# Antibody substitutions at the surface of an ACB domain

The target was an ACB (acyl-CoA-binding) domain-containing protein from *Oopsacas minuta*, possibly a single domain of it.

Target sequence: MATAGDLAANFQKAADFIRSLPPEGSIQPSQELKLKYYSHYKQATIGKCDMPRPGMLDFTGKAKWDAWNALGDMSKDVAMREYIKIMVASMSENEKTPASEALLKELSEFLKV

The binder was an antibody Fv with a heavy chain (HC) and a light chain (LC), each numbered sequentially.

Starting sequences: VH: QVQLVQSGAEVKKPGSSVKVSCKASGGTDIFGSFSWVRQAPGQGLEWMGSIDPALGMLNYAQKFQGRVTITADESTSTAYMELSSLRSEDTAVYYCAREEDGTDPHWGQGTLVTVSS VL: DIQMTQSPSSVSASVGDRVTITCRASQGDADDLNWYQQKPGKAPKLLIYAASTLQSGVPSRFSGSGSGTDFTLTISSLQPEDFATYYCQQLITTSTFGQGTKVEIK

Co-folded model of the target and the binder:
């Protein structure tokens, strides 16, 4: 296992990569997968969902809350690691640019999956 | 404080299209959603659709299916609503609204679209 | 899409009156119902979400109740600033507003 600093750094690399995806790319995650990225990101950065269930304007706010709240007491460190695992598993089946392949290799070695 | 600024009023001919923009500023949550609601003069509120740009979750009211297109640009925190094949009954004030995690929903100032021959 | 029927379409009331507005969904059993207040020329303001949860900063004279298909907004003691139009909104996979209820000064 790497140090705590390596975990946070690798989490940020994974999150930055997901945010950089073009909105109409062949590697766009499914809506279910996007909710997994959202929930683990919120858990990793804020921690336990402690807000009342929203959804004030449309259904998407409720789906986001439900996904985050379902992670319960998951620690920030575990959420960071799970985010990286989800990203590596999902992207390994799709994108093959030199940059994305290098990142996937780096994160896979960090995970020791 | 999140602030929503919509594009200016427009006058359109029947059969044309309109695209209204809604720029969010002051927010920090990339996972916020945008909704579009319109109101014809003297009439009630009509939900048109919503988009969560980060999740790519998009929903339209059945009444507008096929005529409305809602898009967003995450890099500028701007949502767009385009309504095609305009008719006189599409004359309305078009509102955008944005919900971010842990904040009250915020509404734009509204954009009057007038459809006249 | 689910249809929302509000009643009454208008109510004429005095300051201090108790005002009750109802909203009926054509189907469903979700508690995902919102109430909004709108004054002329202004964007709607959220009062209540999830049928009964009061939005932050909304006076406690406003309350919501109901579940399934029947929902109620109550203003326990009407104030001058409460003269407005009120809308319910249901939220499942899409959203629908009720037709509105105008609360006017008697």
């Amino acid at each position: 296992m790497a140090t705590a600093g390596d975990l946070a750094a690798n989490f940020q690399k994974a999150a930055d990569f997901i945010r950089s995806l073009p909105p109409e790319g062949s590697i766009q995650p499914s809506q279910e997968l996007k909710l997994k990225y959202y929930s683990h990101y919120k858990q990793a950065t804020i921690g336990k969902c402690d807000m009342p269930r929203p959804g004030m304007l449309d259904f998407t706010g409720k789906a986001k809350w439900d996904a985050w709240n379902a992670l319960g007491d998951m620690s920030k460190d575990v959420a960071m690691r799970e985010y990286i695992k989800i990203m590596v598993a999902s992207m390994s089946e799709n994108e093959k640019t030199p940059a994305s392949e290098a990142l996937l290799k780096e994160l896979s070695e960090f995970l020791k999956v | 404080q999140v602030q929503l600024v919509q594009s200016g009023a427009e006058v359109k001919k029947p059969g044309s299209s309109v695209k209204v923009s809604c720029k969010a500023s002051g927010g920090t949550d990339i996972f916020g959603s945008f909704s579009w609601v319109r109101q014809a003069p003297g009439q009630g509120l009509e939900w048109m659709g919503s988009i969560d740009p980060a999740l790519g979750m998009l929903n339209y009211a059945q009444k507008f299916q096929g005529r409305v297109t809602i898009t967003a640009d995450e890099s500028t925190s701007t949502a767009y609503m385009e309504l095609s094949s305009l008719r006189s009954e599409d004359t309305a004030v078009y509102y955008c609204a944005r919900e971010e995690d842990g904040t009250d929903p915020h509404w734009g100032q509204g954009t009057l679209v007038t459809v006249s021959s | 899409d689910i249809q929302m029927t509000q009643s009454p379409s208008s109510v004429s009331a005095s300051v201090g009156d108790r005002v009750t507005i109802t909203c009926r969904a054509s189907q469903g059993d979700a508690d995902d119902l919102n109430w909004y207040q709108q004054k002329p020329g202004k964007a709607p303001k959220l009062l209540i979400y999830a049928a009964s949860t009061l939005q932050s900063g909304v006076p406690s004279r406003f309350s919501g109740s109901g579940s399934g298909t029947d929902f109620t907004l109550t203003i326990s003691s009407l104030q001058p600033e409460d003269f407005a139009t009120y809308y319910c909104q249901q939220l499942i996979t899409t959203s629908t507003f009720g037709q509105g209820t105008k609360v006017e000064i008697k």

The site comprised a target loop bearing Met56, Leu57 and Asp58, and neighboring helices with aromatic and basic residues such as Tyr38, Lys42 and Lys64. Structures and binding changes alike were computed from modelled interfaces, not measured.

## HC contacts along the helices and loop

Round 1, HC Ile30Val + HC Asp101Ser, left predicted binding about the same. Serine gave up a hydrogen bond to target Tyr38 and salt bridges to Lys42 and Lys64, while valine lost a marginal contact with target Arg19. Those polar bonds apparently contributed little overall.

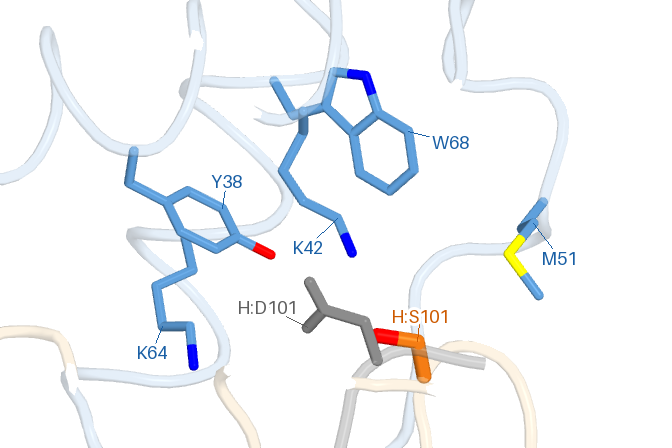
HC Asp101Ser near target Tyr38, Lys42 and Lys64, with the old side chain gray, the new one orange and target residues blue. Dashes in these pictures mark polar contacts in a single prediction; the discussion ignores those that don't recur across predictions.

In round 2, HC Asp29Glu + LC Ile92Thr was also expected to make little difference. The longer glutamate formed a salt bridge with target Lys42, and LC residue 92 still only grazed target Phe59. The starting design remained the running best.

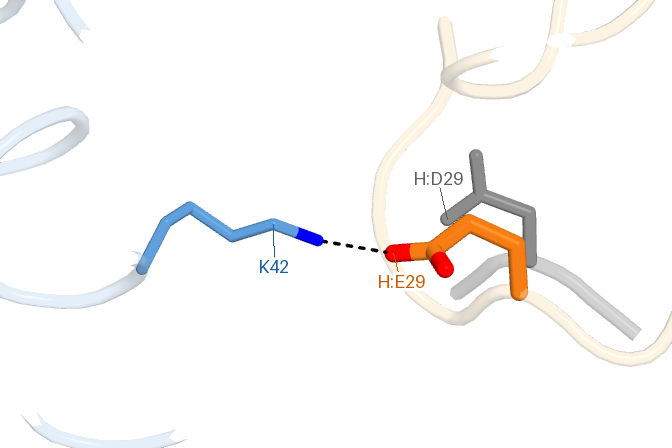
HC Asp29Glu beside target Lys42, with the old binder laid onto the new pose.

Round 3 combined HC Ile30Ser + HC Pro105Tyr + LC Tyr49Ser, with essentially unchanged predicted binding. HC Tyr105 lay against target Met56 and Leu57 as proline had, LC Ser49 lost the packing against target Met56, and HC residue 30 stayed peripheral. None was retained.

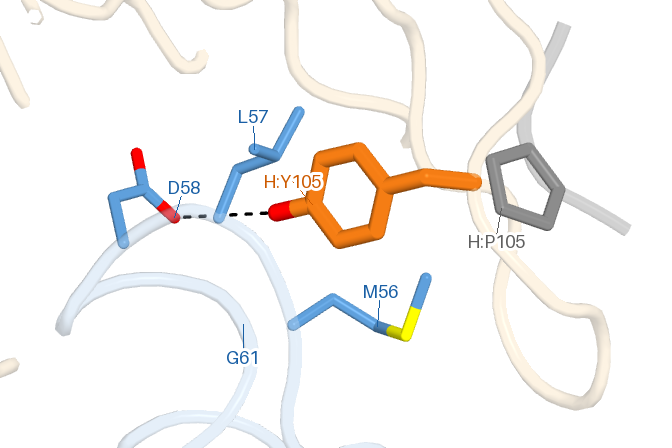
HC Pro105Tyr with target Met56, Leu57 and Asp58.

## CDR-H2 and the helical face

With HC Leu55Gln + HC Met57Thr + HC Asp101Ile in round 4, predicted binding was weaker. Leucine had rested against target Lys34, Leu35 and Lys64, and methionine against target Gln31 and Thr60. Polar replacements may have weakened that packing, and isoleucine could not form the aspartate's salt bridges, but the variant could not be placed reliably.

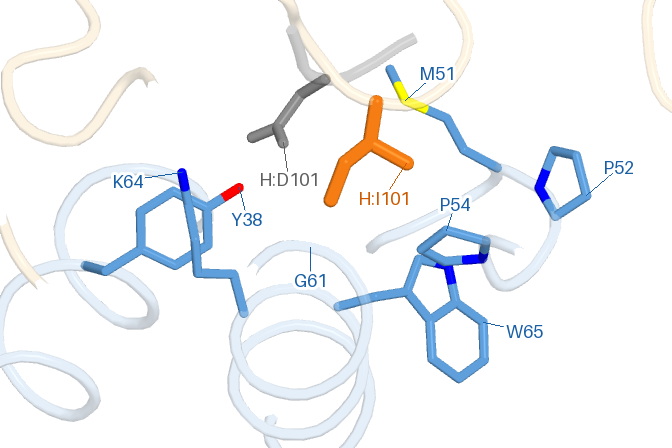
HC Asp101Ile among target Tyr38, Met51, Lys64 and Trp65.

Round 5, HC Leu55Arg + HC Leu58Met, also weakened predicted binding. HC Leu58 had only brushed target Gln31, whereas arginine at HC 55 would bring positive charge near target Lys34 and Lys64. Repulsion was plausible, although the new contacts were uncertain.

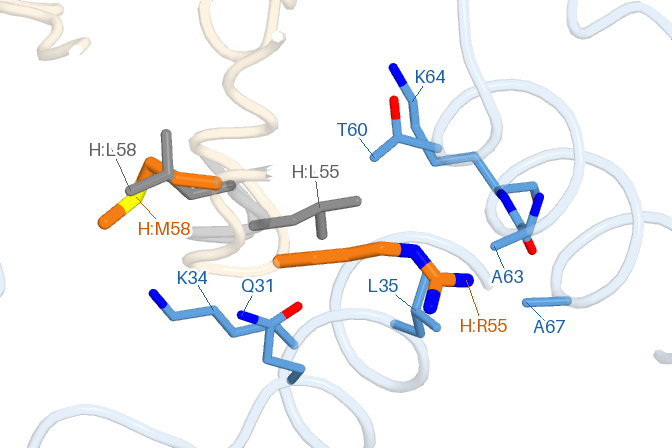
HC Leu55Arg + HC Leu58Met laid onto the earlier design's pose, near target Gln31, Lys34, Leu35 and Lys64.

In round 6, HC Ser35Gly + HC Asp52Asn + HC Leu55Ile was expected to hurt. It removed the charge that paired with target Lys64, reshaped the side chain beside target Leu35 and deleted a serine near the target loop. No dependable pose emerged to distinguish these effects, and the starting design stood.

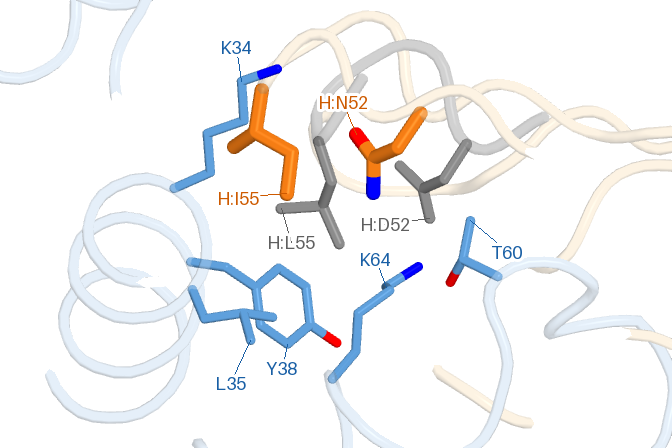
HC Leu55Ile + HC Asp52Asn near target Lys34, Leu35, Thr60 and Lys64.

## Around the target loop

Round 7 introduced HC Ser35Ile + HC Gly102Phe + LC Leu91Ala, and predicted binding was stronger. Isoleucine packed against target Leu57 and Asp58, which serine had scarcely reached. Phenylalanine covered target Met51, Pro54, Lys64, Trp65 and Trp68, where glycine had only skimmed Met51. Alanine traded leucine's loop packing for a backbone hydrogen bond to target Lys62. Better nonpolar burial may have contributed, but no substitution was isolated. All three entered the running best.

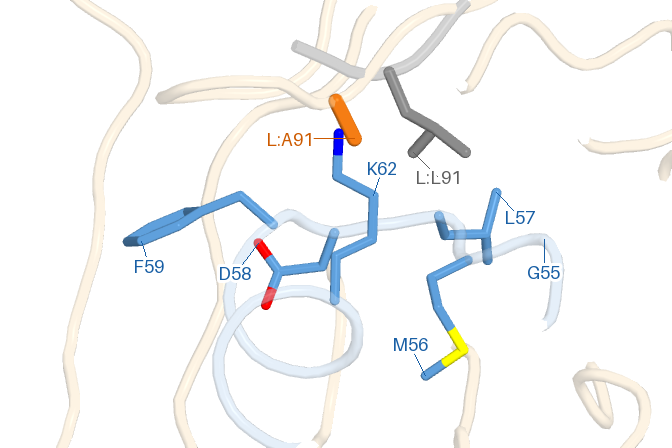
LC Leu91Ala with target Met56, Leu57, Asp58 and Lys62.

After HC Leu55Lys + HC Ala97Asp in round 8, predicted binding was far weaker. Leucine had contacted target Lys34, Tyr38 and Lys64, and alanine had bordered target Leu57. Lysine among lysines and a carboxylate beside a hydrophobic residue both seemed unfavorable, though no trustworthy pose confirmed this.

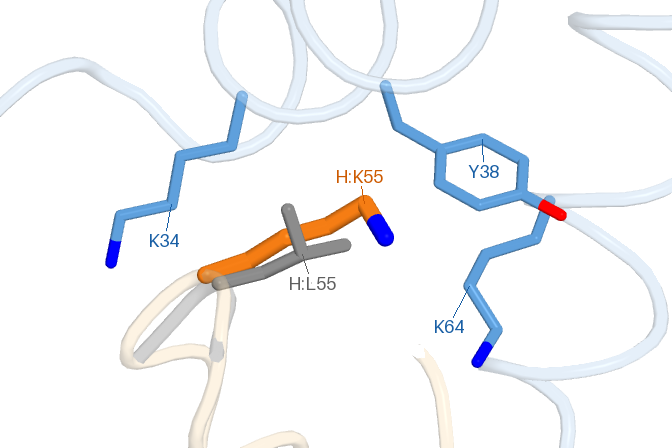
HC Leu55Lys laid onto the earlier design's pose, with target Lys34, Tyr38 and Lys64.

Round 9, HC Asp52Glu + HC Phe102Gly, hardly altered predicted binding and was not kept. Glutamate packed against target Thr60 and Lys64 instead of forming a salt bridge, while HC Asp101 paired with that lysine. Glycine lost nearly all the ring's contacts. Either other changes compensated, or the ring mattered less than its broad contact suggested.

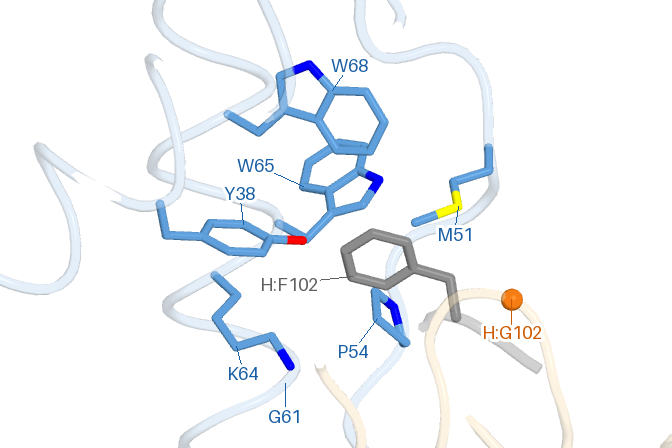
HC Phe102Gly with target Met51, Pro54, Trp65 and Trp68.

## The target's basic side chains

In round 10, HC Asp52Arg + LC Tyr49Met + LC Thr93Pro was expected to hurt. Arginine reversed the charge facing target Lys64, methionine replaced a ring lying on target Pro54 and Gly55, and proline may have constrained CDR-L3 near target Phe59. The pose was too uncertain to identify a cause.

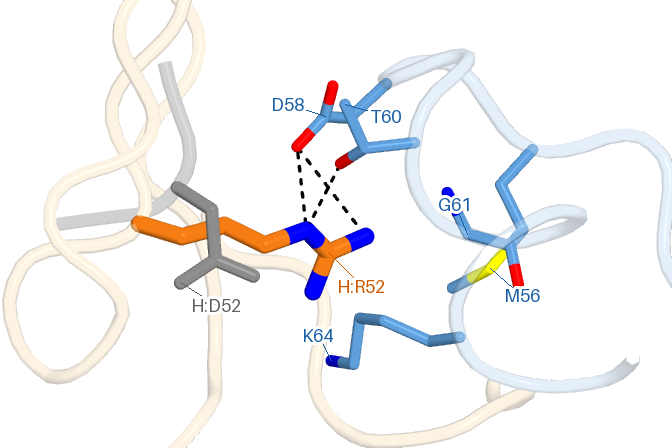
HC Asp52Arg near target Asp58, Thr60 and Lys64.

Round 11 paired HC Asp52Val + HC Asp101Glu and gave stronger predicted binding. In the running best, HC Asp101 had no steady target contact, whereas glutamate formed a salt bridge with target Lys42. Valine surrendered the bridge to target Lys64 and only brushed Thr60, and hydrogen bonds to target Lys34 and Thr60 disappeared elsewhere. These contacts did not clearly explain the gain. Both substitutions were carried forward.

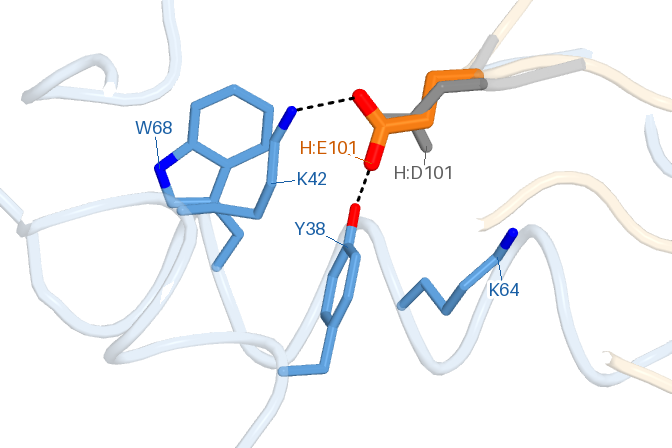
HC Asp101Glu with target Tyr38, Lys42, Lys64 and Trp68.

In round 12, HC Ile30Glu + HC Glu101Asp was expected to help, and the variant became the running best. HC Glu30 packed against target Arg19 and formed a salt bridge with it, where isoleucine had made only glancing contact. Restoring aspartate at HC 101 lost the bridge to target Lys42, so the new charge pair was the likelier source of the gain, though it was not tested alone.

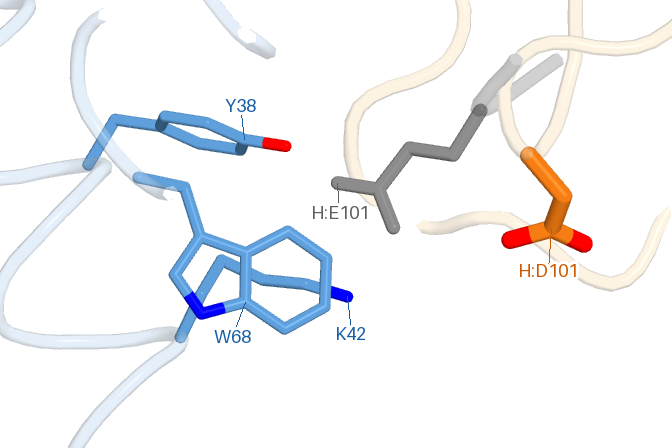
HC Glu101Asp with target Tyr38, Lys42 and Trp68.

## CDR-L3 and accompanying HC contacts

Round 13, HC Glu99Lys + LC Ala91Val, made predicted binding far weaker. Lysine kept contact with target Met56 but lost glutamate's packing against Leu57 and its hydrogen bond to that residue's backbone. Valine added contact with target Leu57. Because a lysine side chain cannot accept a hydrogen bond from a backbone amide, it was the more plausible cause, although crowding by valine was not excluded.

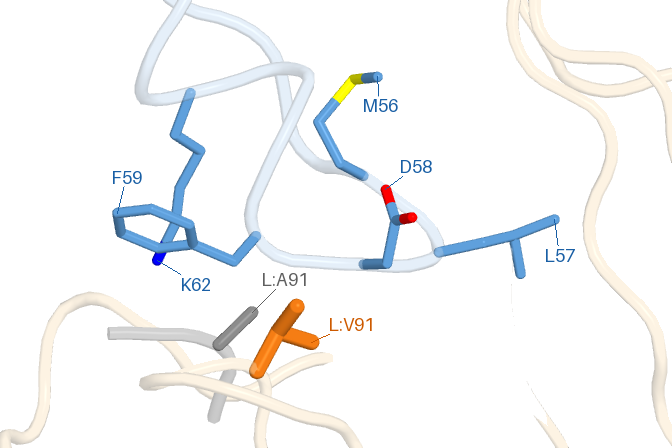
LC Ala91Val with target Leu57, Asp58 and Phe59.

With HC Ala54Trp + LC Ala91Gln in round 14, predicted binding stayed about level, and neither was kept. Tryptophan spread over target Arg19, Tyr38 and Tyr41, largely beyond alanine's reach. Glutamine added hydrogen bonds to the backbone of target Met56, Leu57 and Phe59. Lost contacts from HC Leu55 and LC Ser95 may have offset these additions.

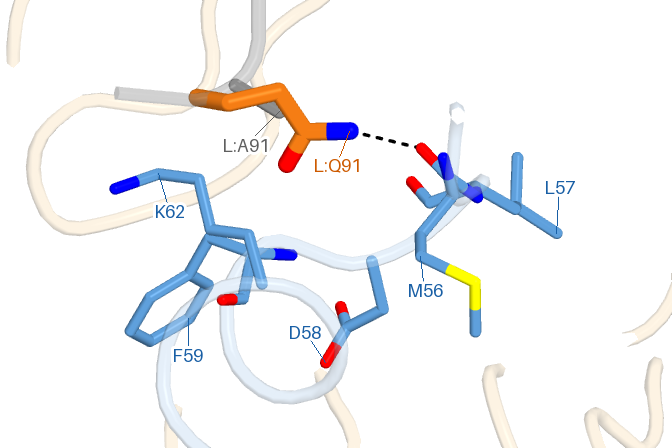
LC Ala91Gln with target Met56, Leu57, Phe59 and Lys62.

Round 15 tested HC Phe31Tyr + LC Tyr49Phe + LC Ala91Gly, and predicted binding was weaker. HC Tyr31 gained a hydrogen bond to target Arg19 but lost packing against Lys42, while LC Phe49 preserved its predecessor's contacts. Glycine exchanged packing against target Asp58 for a backbone hydrogen bond with Phe59, and LC Asn34 lost its bond to target Met56. Looser packing or added flexibility may have been responsible.

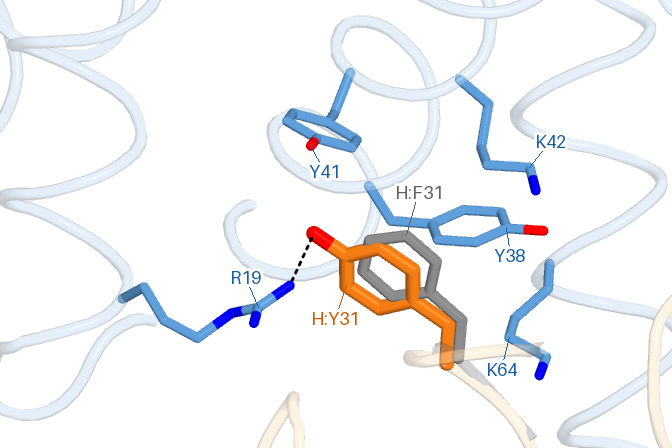
HC Phe31Tyr with target Arg19, Tyr38, Tyr41 and Lys42.

## The whole interface

The best design came from round 12 and differed from the start by HC Ile30Glu + HC Ser35Ile + HC Asp52Val + HC Gly102Phe + LC Leu91Ala. Its predicted binding was far stronger than the starting design's, and its interface was modelled with moderate confidence.

Final sequences: VH: QVQLVQSGAEVKKPGSSVKVSCKASGGTDEFGSFIWVRQAPGQGLEWMGSIVPALGMLNYAQKFQGRVTITADESTSTAYMELSSLRSEDTAVYYCAREEDFTDPHWGQGTLVTVSS VL: DIQMTQSPSSVSASVGDRVTITCRASQGDADDLNWYQQKPGKAPKLLIYAASTLQSGVPSRFSGSGSGTDFTLTISSLQPEDFATYYCQQAITTSTFGQGTKVEIK

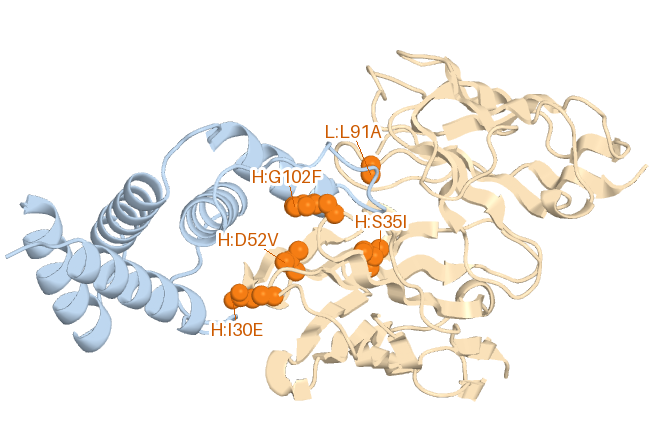
The final complex, with the target pale blue, the binder pale orange and side chains that differ from the start as orange spheres.

The predictions favored a largely hydrophobic enclosure for target Leu57, built from HC Ile35, Pro105 and Trp107 with LC Tyr36 and Phe97. Polar side chains at HC Glu99, LC Asn34, LC Gln89 and LC Ser95 secured the loop's backbone. Nearby, the favored design placed nonpolar HC Phe31 and Leu55 against target Tyr38, an acid at HC 30 opposite target Arg19, and LC Asp32 opposite target Arg53 and Lys62.

Other positions appeared more permissive. HC 52 needed no acid, and variants with glycine at HC 102 or glutamine at LC 91 matched the running best, each alongside another substitution. The predictions disfavored combinations that replaced HC Leu55, put positive charge at HC 52 or 99, put an acid at HC 97, or included HC Tyr31 with LC Gly91, although none of these substitutions was tested alone. Extra contacts did not by themselves ensure stronger predicted binding.